Interviewer: The target is a DUF4334 domain-containing protein from Mycobacterium xenopi, and this may be only one domain of it: MNDALARKKFTEFKERSDRISDTALDEYWASLTPATIADMIGEWQGGEFDTGHRMNGRLEKARWFGKTFNSATDVQPLVCLDADGNKFSNVEMGKGEASLWMEEFRGEITATMVYDGQPVHDHFKKIDDHAVMGIMNGKGVLDNGRYYYFYLERV
The starting binder is a 73-residue minibinder: MEEREILKRYIRGVRFQIHRFRKMLRRALRDSGGKITPEVIEDFFEGLELVIPAIRNLFKYLIKLIKKYLGKG

Modelled complex:
Amino acid sequence: MNDALARKKFTEFKERSDRISDTALDEYWASLTPATIADMIGEWQGGEFDTGHRMNGRLEKARWFGKTFNSATDVQPLVCLDADGNKFSNVEMGKGEASLWMEEFRGEITATMVYDGQPVHDHFKKIDDHAVMGIMNGKGVLDNGRYYYFYLERV
Amino acid sequence: MEEREILKRYIRGVRFQIHRFRKMLRRALRDSGGKITPEVIEDFFEGLELVIPAIRNLFKYLIKLIKKYLGKG
Repeated sequence: MNDALARKKFTEFKERSDRISDTALDEYWASLTPATIADMIGEWQGGEFDTGHRMNGRLEKARWFGKTFNSATDVQPLVCLDADGNKFSNVEMGKGEASLWMEEFRGEITATMVYDGQPVHDHFKKIDDHAVMGIMNGKGVLDNGRYYYFYLERV
Repeated sequence: MEEREILKRYIRGVRFQIHRFRKMLRRALRDSGGKITPEVIEDFFEGLELVIPAIRNLFKYLIKLIKKYLGKG
């Protein structure tokens, strides 16, 4: 899938007000290019795709802003906003911070963020130079067989 | 960094929080069947708590620019 079509579909999913089917997001994921660690470096604001997963809405209420990848070994997965709108790395919520690895997921090798203190692996695929799609994986994260789907956009 | 680019970043920050506010409120209304419940009201104010600081930060930068142009006269 080329970047223009990937961007168009991203915008459509991002603007949905109803729940999105897991099937539609899995087909979209399959169509994207695997992300590299270099693709992930920088500051990103975050959002989610609402499929009805138990996580849906929770990061917003926790004032989650996004993720910052300074290097493969220096990753702030849960940058949040305080009451004044200032950013901080919420190490309490994340049980530490994170690092980046190249991991196999669904038959593809892609950039994956691994939390320091919990068995959570966030896999990434590239939408374009300014956005990536994420899927949260790990022991105990599935909600009735469902993944949590999210996205990051460059700041 | 060019002042125009800094201003664009603050404007994008406001747009980001407005988008998130809209999503929070739409989800709350969907879950309530379209009715104004205490939960919908709570999510409305929680969403505003995200938007207000972004707007305040944009205004702080605009005031800084105004002072720069007037204070150098």
Where on the target does the binder sit?

Designer: On a strongly charged patch. The target offers acids, Glu15, Glu48, Asp50 and Glu60, close to bases, Lys14, Arg19, Lys61 and Arg63. Between them lie greasier spots such as Trp64 and Phe65. The binder's helix 1 covers much of this with Phe16, His19, Arg20, Arg22, Met24, Arg26, Arg27 and Arg30. Its helix 2 adds Asp43 and Glu49, which face Lys61 and Arg63, and Pro53 and Arg56 near target Asp84 and Gly85. Everything said here about structure or binding is inferred by computation; none of it has been observed in an experiment.

Interviewer: The first step is the swap His19Phe in helix 1, where the histidine lies against target Lys14. What happens?

Designer: It outperforms the incumbent in silico, so Phe19 is carried forward. The phenylalanine still rests on Lys14, and the binder's Arg20 now also reaches target Trp64. A likely reason is that the larger, greasier ring covers the carbon chain of the lysine better.

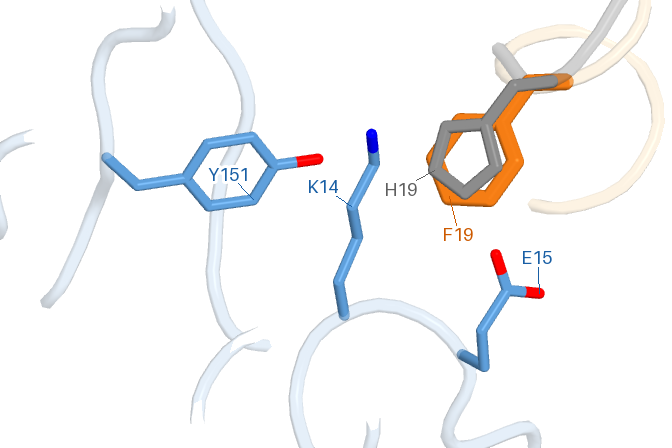
His19Phe, with the old side chain in gray, the new one in orange and target residues Lys14, Glu15 and Tyr151 in blue. The close-ups each come from a single predicted structure, whose polar contacts are dashed; the text follows the consensus of the predictions, so the two can differ.

Interviewer: Next is Met24Tyr, also in helix 1. The methionine sits against target Glu60. Does a tyrosine do better?

Designer: No, it underperforms in silico, and Met24 stays. The tyrosine keeps the Glu60 contact and adds one with Lys61, so the contact list doesn't account for the loss. Perhaps the bulkier, more rigid ring fits less easily here than the flexible methionine.

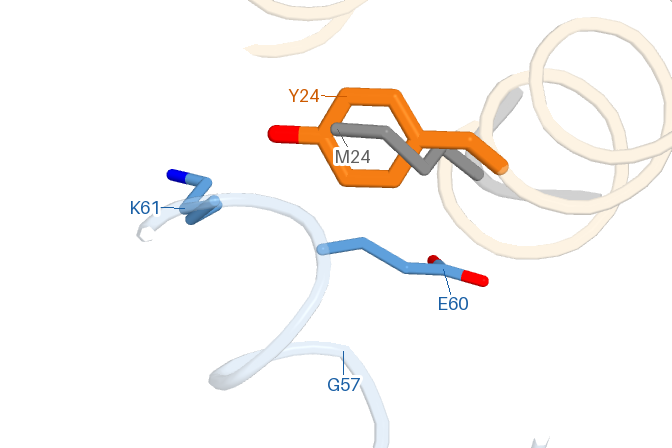
Met24Tyr, shown with target residues Gly57, Glu60 and Lys61.

Interviewer: Then Arg26Gln, which takes a positive charge off helix 1 beside target Ser17. How does the incumbent respond?

Designer: The swap outperforms it in silico, and Gln26 joins Phe19 in the new incumbent. Glutamine touches Ser17 just as arginine did, so the gain isn't visible in the contacts. One possible reason is charge: arginine has no acidic partner here, and target Arg16 is next to Ser17 in the chain.

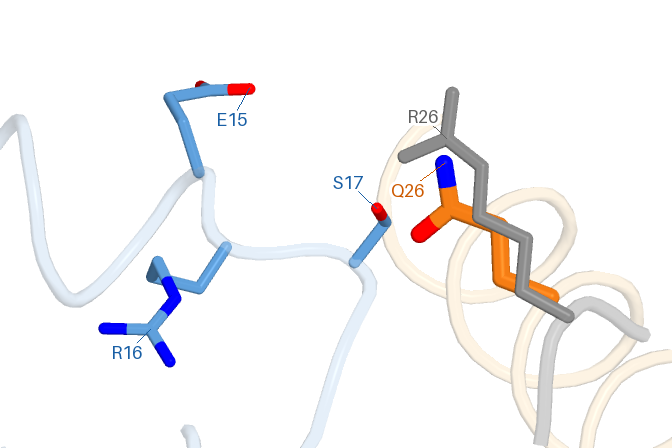
Arg26Gln, shown with target residues Glu15, Arg16 and Ser17.

Interviewer: The next step is Phe16Leu. That phenylalanine lies on target Gln45 and Phe65. Does the ring matter?

Designer: Apparently not much: the leucine version performs on a par with the incumbent in silico, and Phe16 stays. Leucine meets the same two residues, while Arg20 picks up a contact with Phe65. Both side chains are greasy, which probably suits this spot either way.

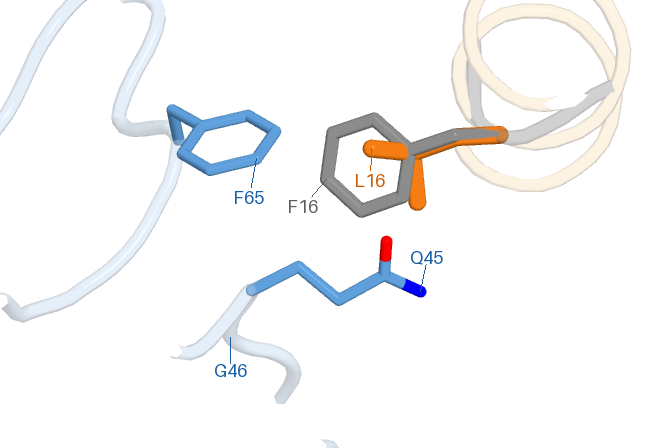
Phe16Leu, shown with target residues Gln45, Gly46 and Phe65.

Interviewer: Now Arg27Ala. The arginine forms salt bridges with target Glu48, Asp50 and Glu60 and lies against Gly57. What does cutting it back to a methyl group do?

Designer: It underperforms by a wide margin in silico, so Arg27 remains. All three salt bridges vanish, leaving only a faint contact with Asp50. The likely cause is the lost positive charge, since three acids are left without the partner they shared.

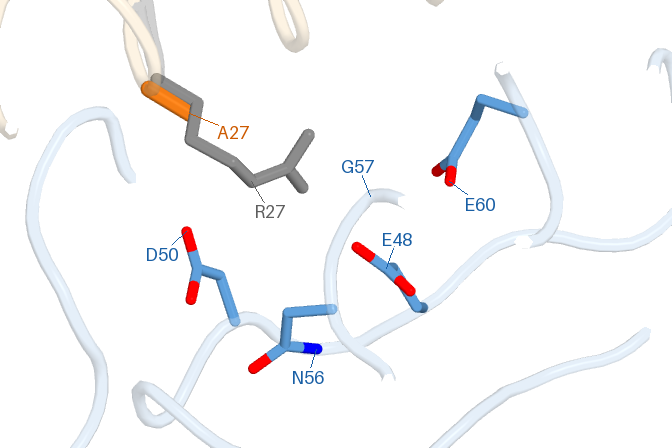
Arg27Ala, shown with target residues Glu48, Asp50, Asn56, Gly57 and Glu60.

Interviewer: Gln17Ala is next. The glutamine only grazes target Leu81. Is anything at stake?

Designer: Yes, the swap outperforms the incumbent in silico, and Ala17 is carried forward alongside Phe19 and Gln26. Yet alanine has no lasting contact with the target, so the contacts don't explain the gain. Alanine is generally at home in helices, and that may contribute.

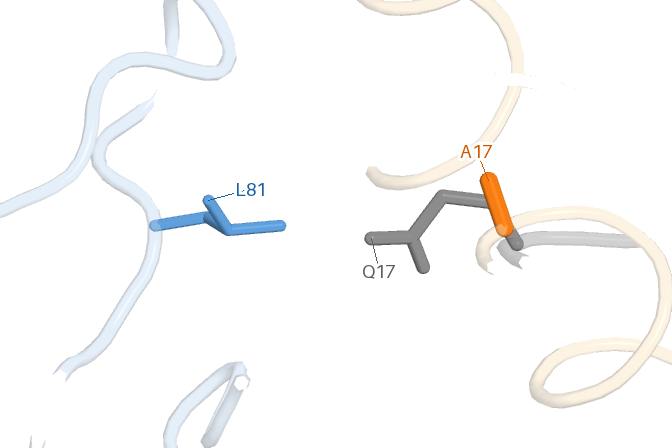
Gln17Ala, shown with target residue Leu81.

Interviewer: Glu46Asn moves to helix 2, where the glutamate lightly brushes target Lys61. Does losing the negative charge count?

Designer: Not noticeably: the swap ties with the incumbent in silico, and Glu46 stays. Asparagine brushes Lys61 just as lightly, and Arg27 gains a contact with target Asn56. The original glutamate forms no salt bridge with the lysine, so its charge probably does little work.

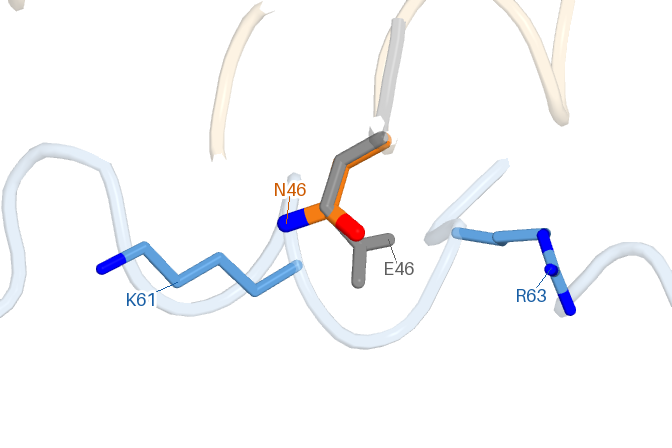
Glu46Asn, shown with target residues Lys61 and Arg63.

Interviewer: Pro53Ala, also in helix 2, trims a proline that leans on target Asp84. What is the verdict?

Designer: The two are about level in silico, and Pro53 is kept. Alanine has only loose contacts with Ala83, Asp84 and Gly85, in place of the firmer one with Asp84. The proline's extra bulk seems to add little at this edge.

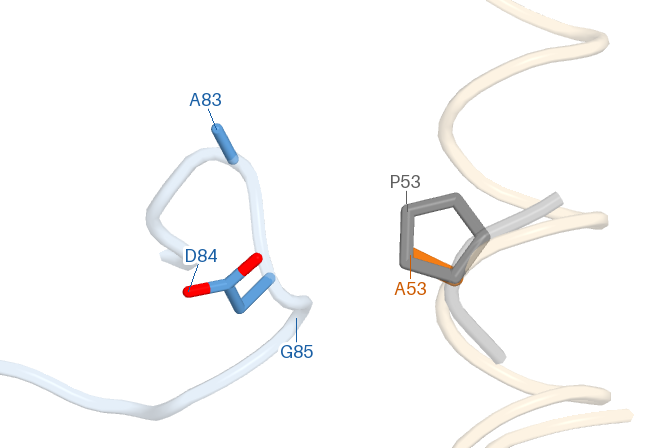
Pro53Ala, shown with target residues Ala83, Asp84 and Gly85.

Interviewer: Lys72Ile changes a residue near the end of the chain, with no lasting target contact. Does a greasy side chain there do anything?

Designer: It makes no clear difference in silico, and Lys72 stays. Isoleucine finds no lasting contact either, so the swap neither builds nor breaks anything at the interface.

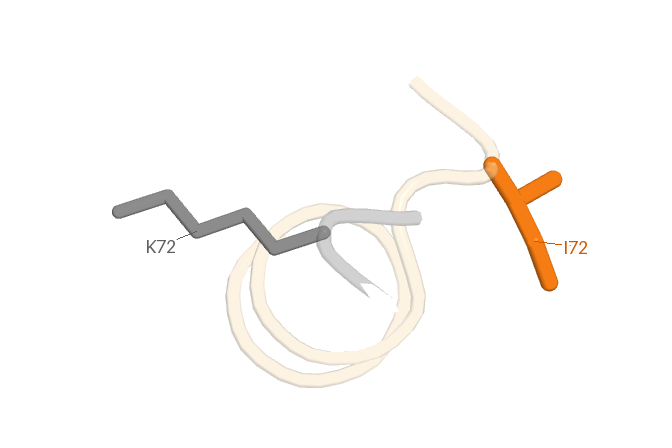
Lys72Ile, with the old binder laid onto the new pose and no target residue close enough to be drawn.

Interviewer: Lys60Asn removes another positive charge from helix 2, again away from the target. Is this one felt?

Designer: Hardly, as it performs about as well as the incumbent in silico. Lys60 is retained. Neither side chain has a lasting contact with the target, which fits the flat result.

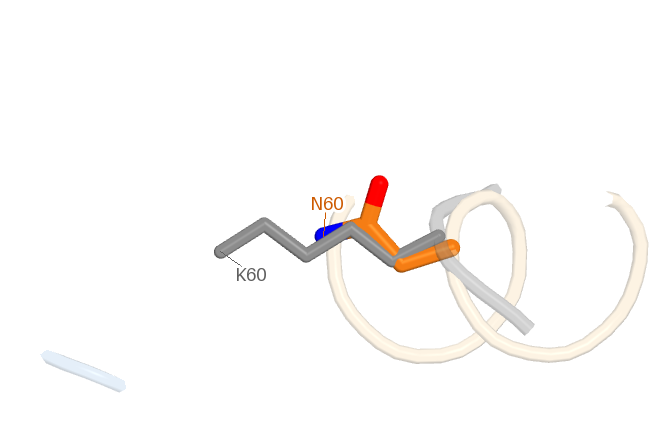
Lys60Asn, with no target residue close enough to be drawn.

Interviewer: Tyr61Phe removes a single hydroxyl from helix 2. Does the design notice?

Designer: There is no real change in silico, and Tyr61 stays in the incumbent. Both rings lack a lasting target contact, so the hydroxyl has no visible role in the interface.

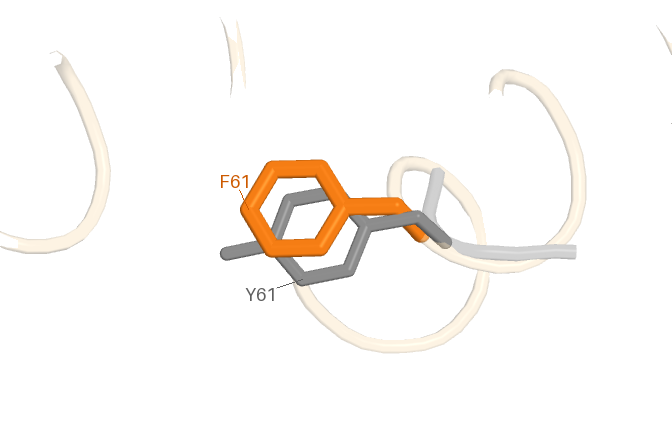
Tyr61Phe, with no target residue close enough to be drawn.

Interviewer: Arg56Ala deserves some context. In the starting design, this arginine hydrogen-bonds to the backbone of target Asp84. Is it still needed?

Designer: Seemingly not: alanine keeps pace with the incumbent in silico, though Arg56 is the one retained. By this stage the arginine has only a slight contact with Asp84, and the hydrogen bond is no longer there to lose. Alanine gives up that slight contact at no clear predicted cost.

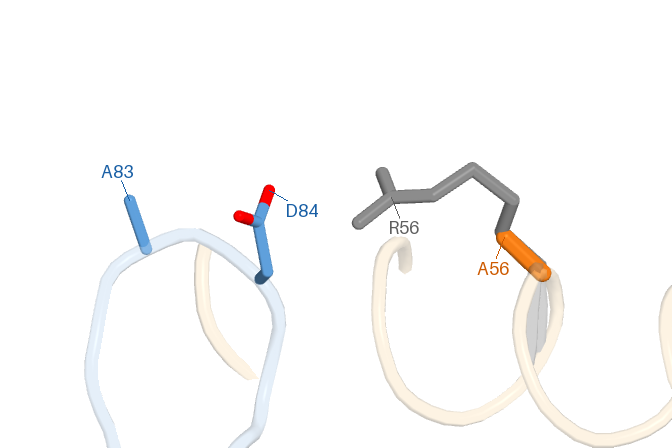
Arg56Ala, shown with target residues Ala83 and Asp84.

Interviewer: Back to position 16 with Phe16Tyr, which keeps the ring and adds a hydroxyl. How does it compare?

Designer: It underperforms heavily in silico, and Phe16 stays. That is surprising from the contacts alone: tyrosine still lies on Gln45 and Phe65, and it gains hydrogen bonds to the backbone of Gly46 and Phe65. Since leucine holds level here, the added polar group is the likelier problem, perhaps because it sits poorly in a greasy spot.

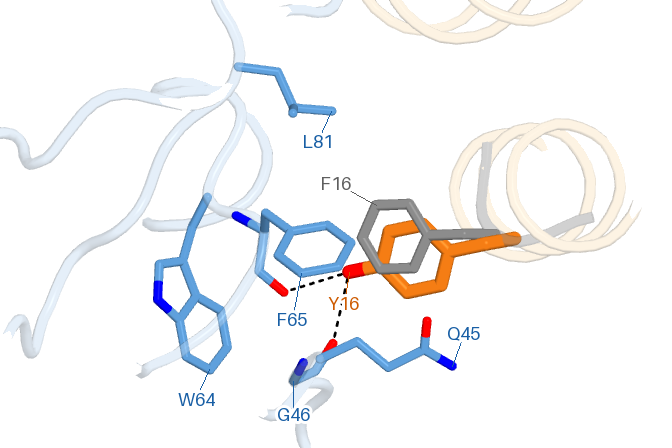
Phe16Tyr, shown with target residues Gln45, Gly46, Trp64, Phe65 and Leu81.

Interviewer: Position 27 also returns, with Arg27Val. Can a larger greasy side chain replace the arginine?

Designer: It underperforms in silico, though less severely than alanine did, so Arg27 stays. Valine again loses the salt bridges to Glu48, Asp50 and Glu60 and keeps only a faint contact with Asp50. Met24 also loses its contact with Glu60. Both swaps point the same way: an uncharged side chain probably can't satisfy these acids.

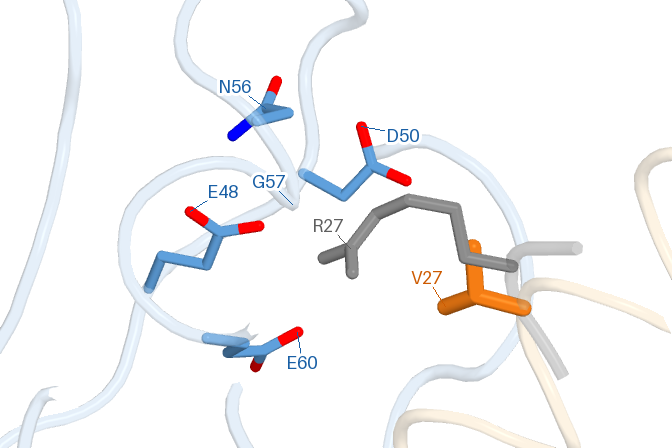
Arg27Val, shown with target residues Glu48, Asp50, Asn56, Gly57 and Glu60.

Interviewer: Arg12Met is in the early part of helix 1, where the arginine skims target Val155. Does methionine suit it better?

Designer: Neither better nor worse, to any clear degree: it equals the incumbent in silico, and Arg12 stays. Methionine loses the weak Val155 contact, which evidently carries little predicted weight.

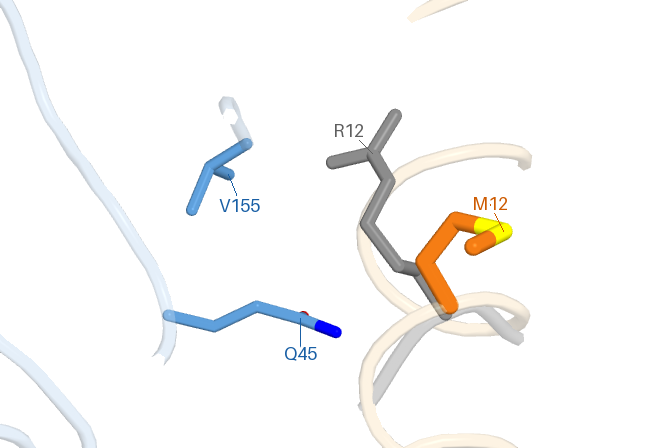
Arg12Met, shown with target residues Gln45 and Val155.

Interviewer: And Lys23Arg? The lysine side chain hydrogen-bonds to the backbone of target Lys14 and Arg16. Does the same charge on a larger group help?

Designer: It comes out even with the incumbent in silico, so Lys23 stays. Arginine keeps the hydrogen bond to Arg16's backbone but loses the one to Lys14's. The positive charge is conserved, which may be why so little changes.

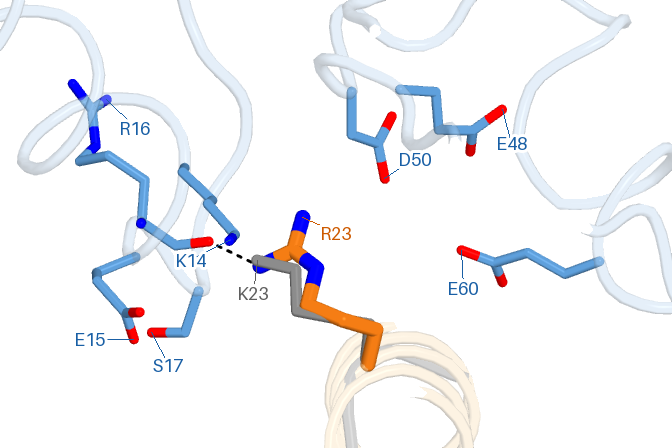
Lys23Arg, shown with target residues Lys14, Glu15, Arg16, Ser17, Glu48, Asp50 and Glu60.

Interviewer: Which design stands as the best overall, and how does it compare with the start?

Designer: The best is the one carrying Gln17Ala, His19Phe and Arg26Gln, and it far outperforms the starting design in silico. Its predicted interface is a confident one. This is its sequence: MEEREILKRYIRGVRFAIFRFRKMLQRALRDSGGKITPEVIEDFFEGLELVIPAIRNLFKYLIKLIKKYLGKG

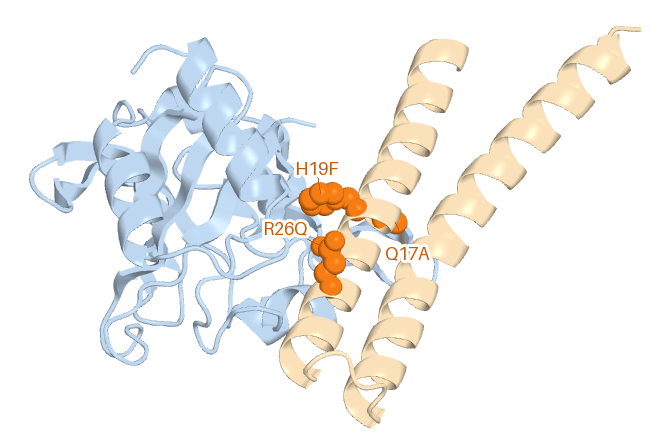
The whole final complex, with the target in pale blue, the binder in pale orange and the side chains that differ from the start as orange spheres.

Interviewer: So what does this target want from a binder?

Designer: Above all, the predictions favor a positive charge at position 27, where arginine meets Glu48, Asp50 and Glu60; both uncharged replacements lose ground. Position 16 wants a purely greasy side chain against Gln45 and Phe65: phenylalanine and leucine are level, while tyrosine falls far behind. At position 19, phenylalanine is favored over histidine against Lys14. At 24, methionine beats tyrosine beside Glu60.

Positive charge isn't welcome everywhere, since glutamine is favored over arginine at 26, near Ser17. Alanine is favored at 17, for reasons the contacts leave open. Position 23 accepts either lysine or arginine.

In helix 2, the single swaps at 46, 53, 56, 60, 61 and 72 make no clear difference, so those positions look tolerant. Arg22 with Glu15, Arg30 with Asp50 and Asp43 with Lys61 are modelled as salt bridges in the final design, but no swap tests them. What to avoid, then, is stripping the charge from 27, adding a polar group to the ring at 16, or judging a swap by its contact count: tyrosine gains contacts at both 16 and 24, and is predicted to be worse each time.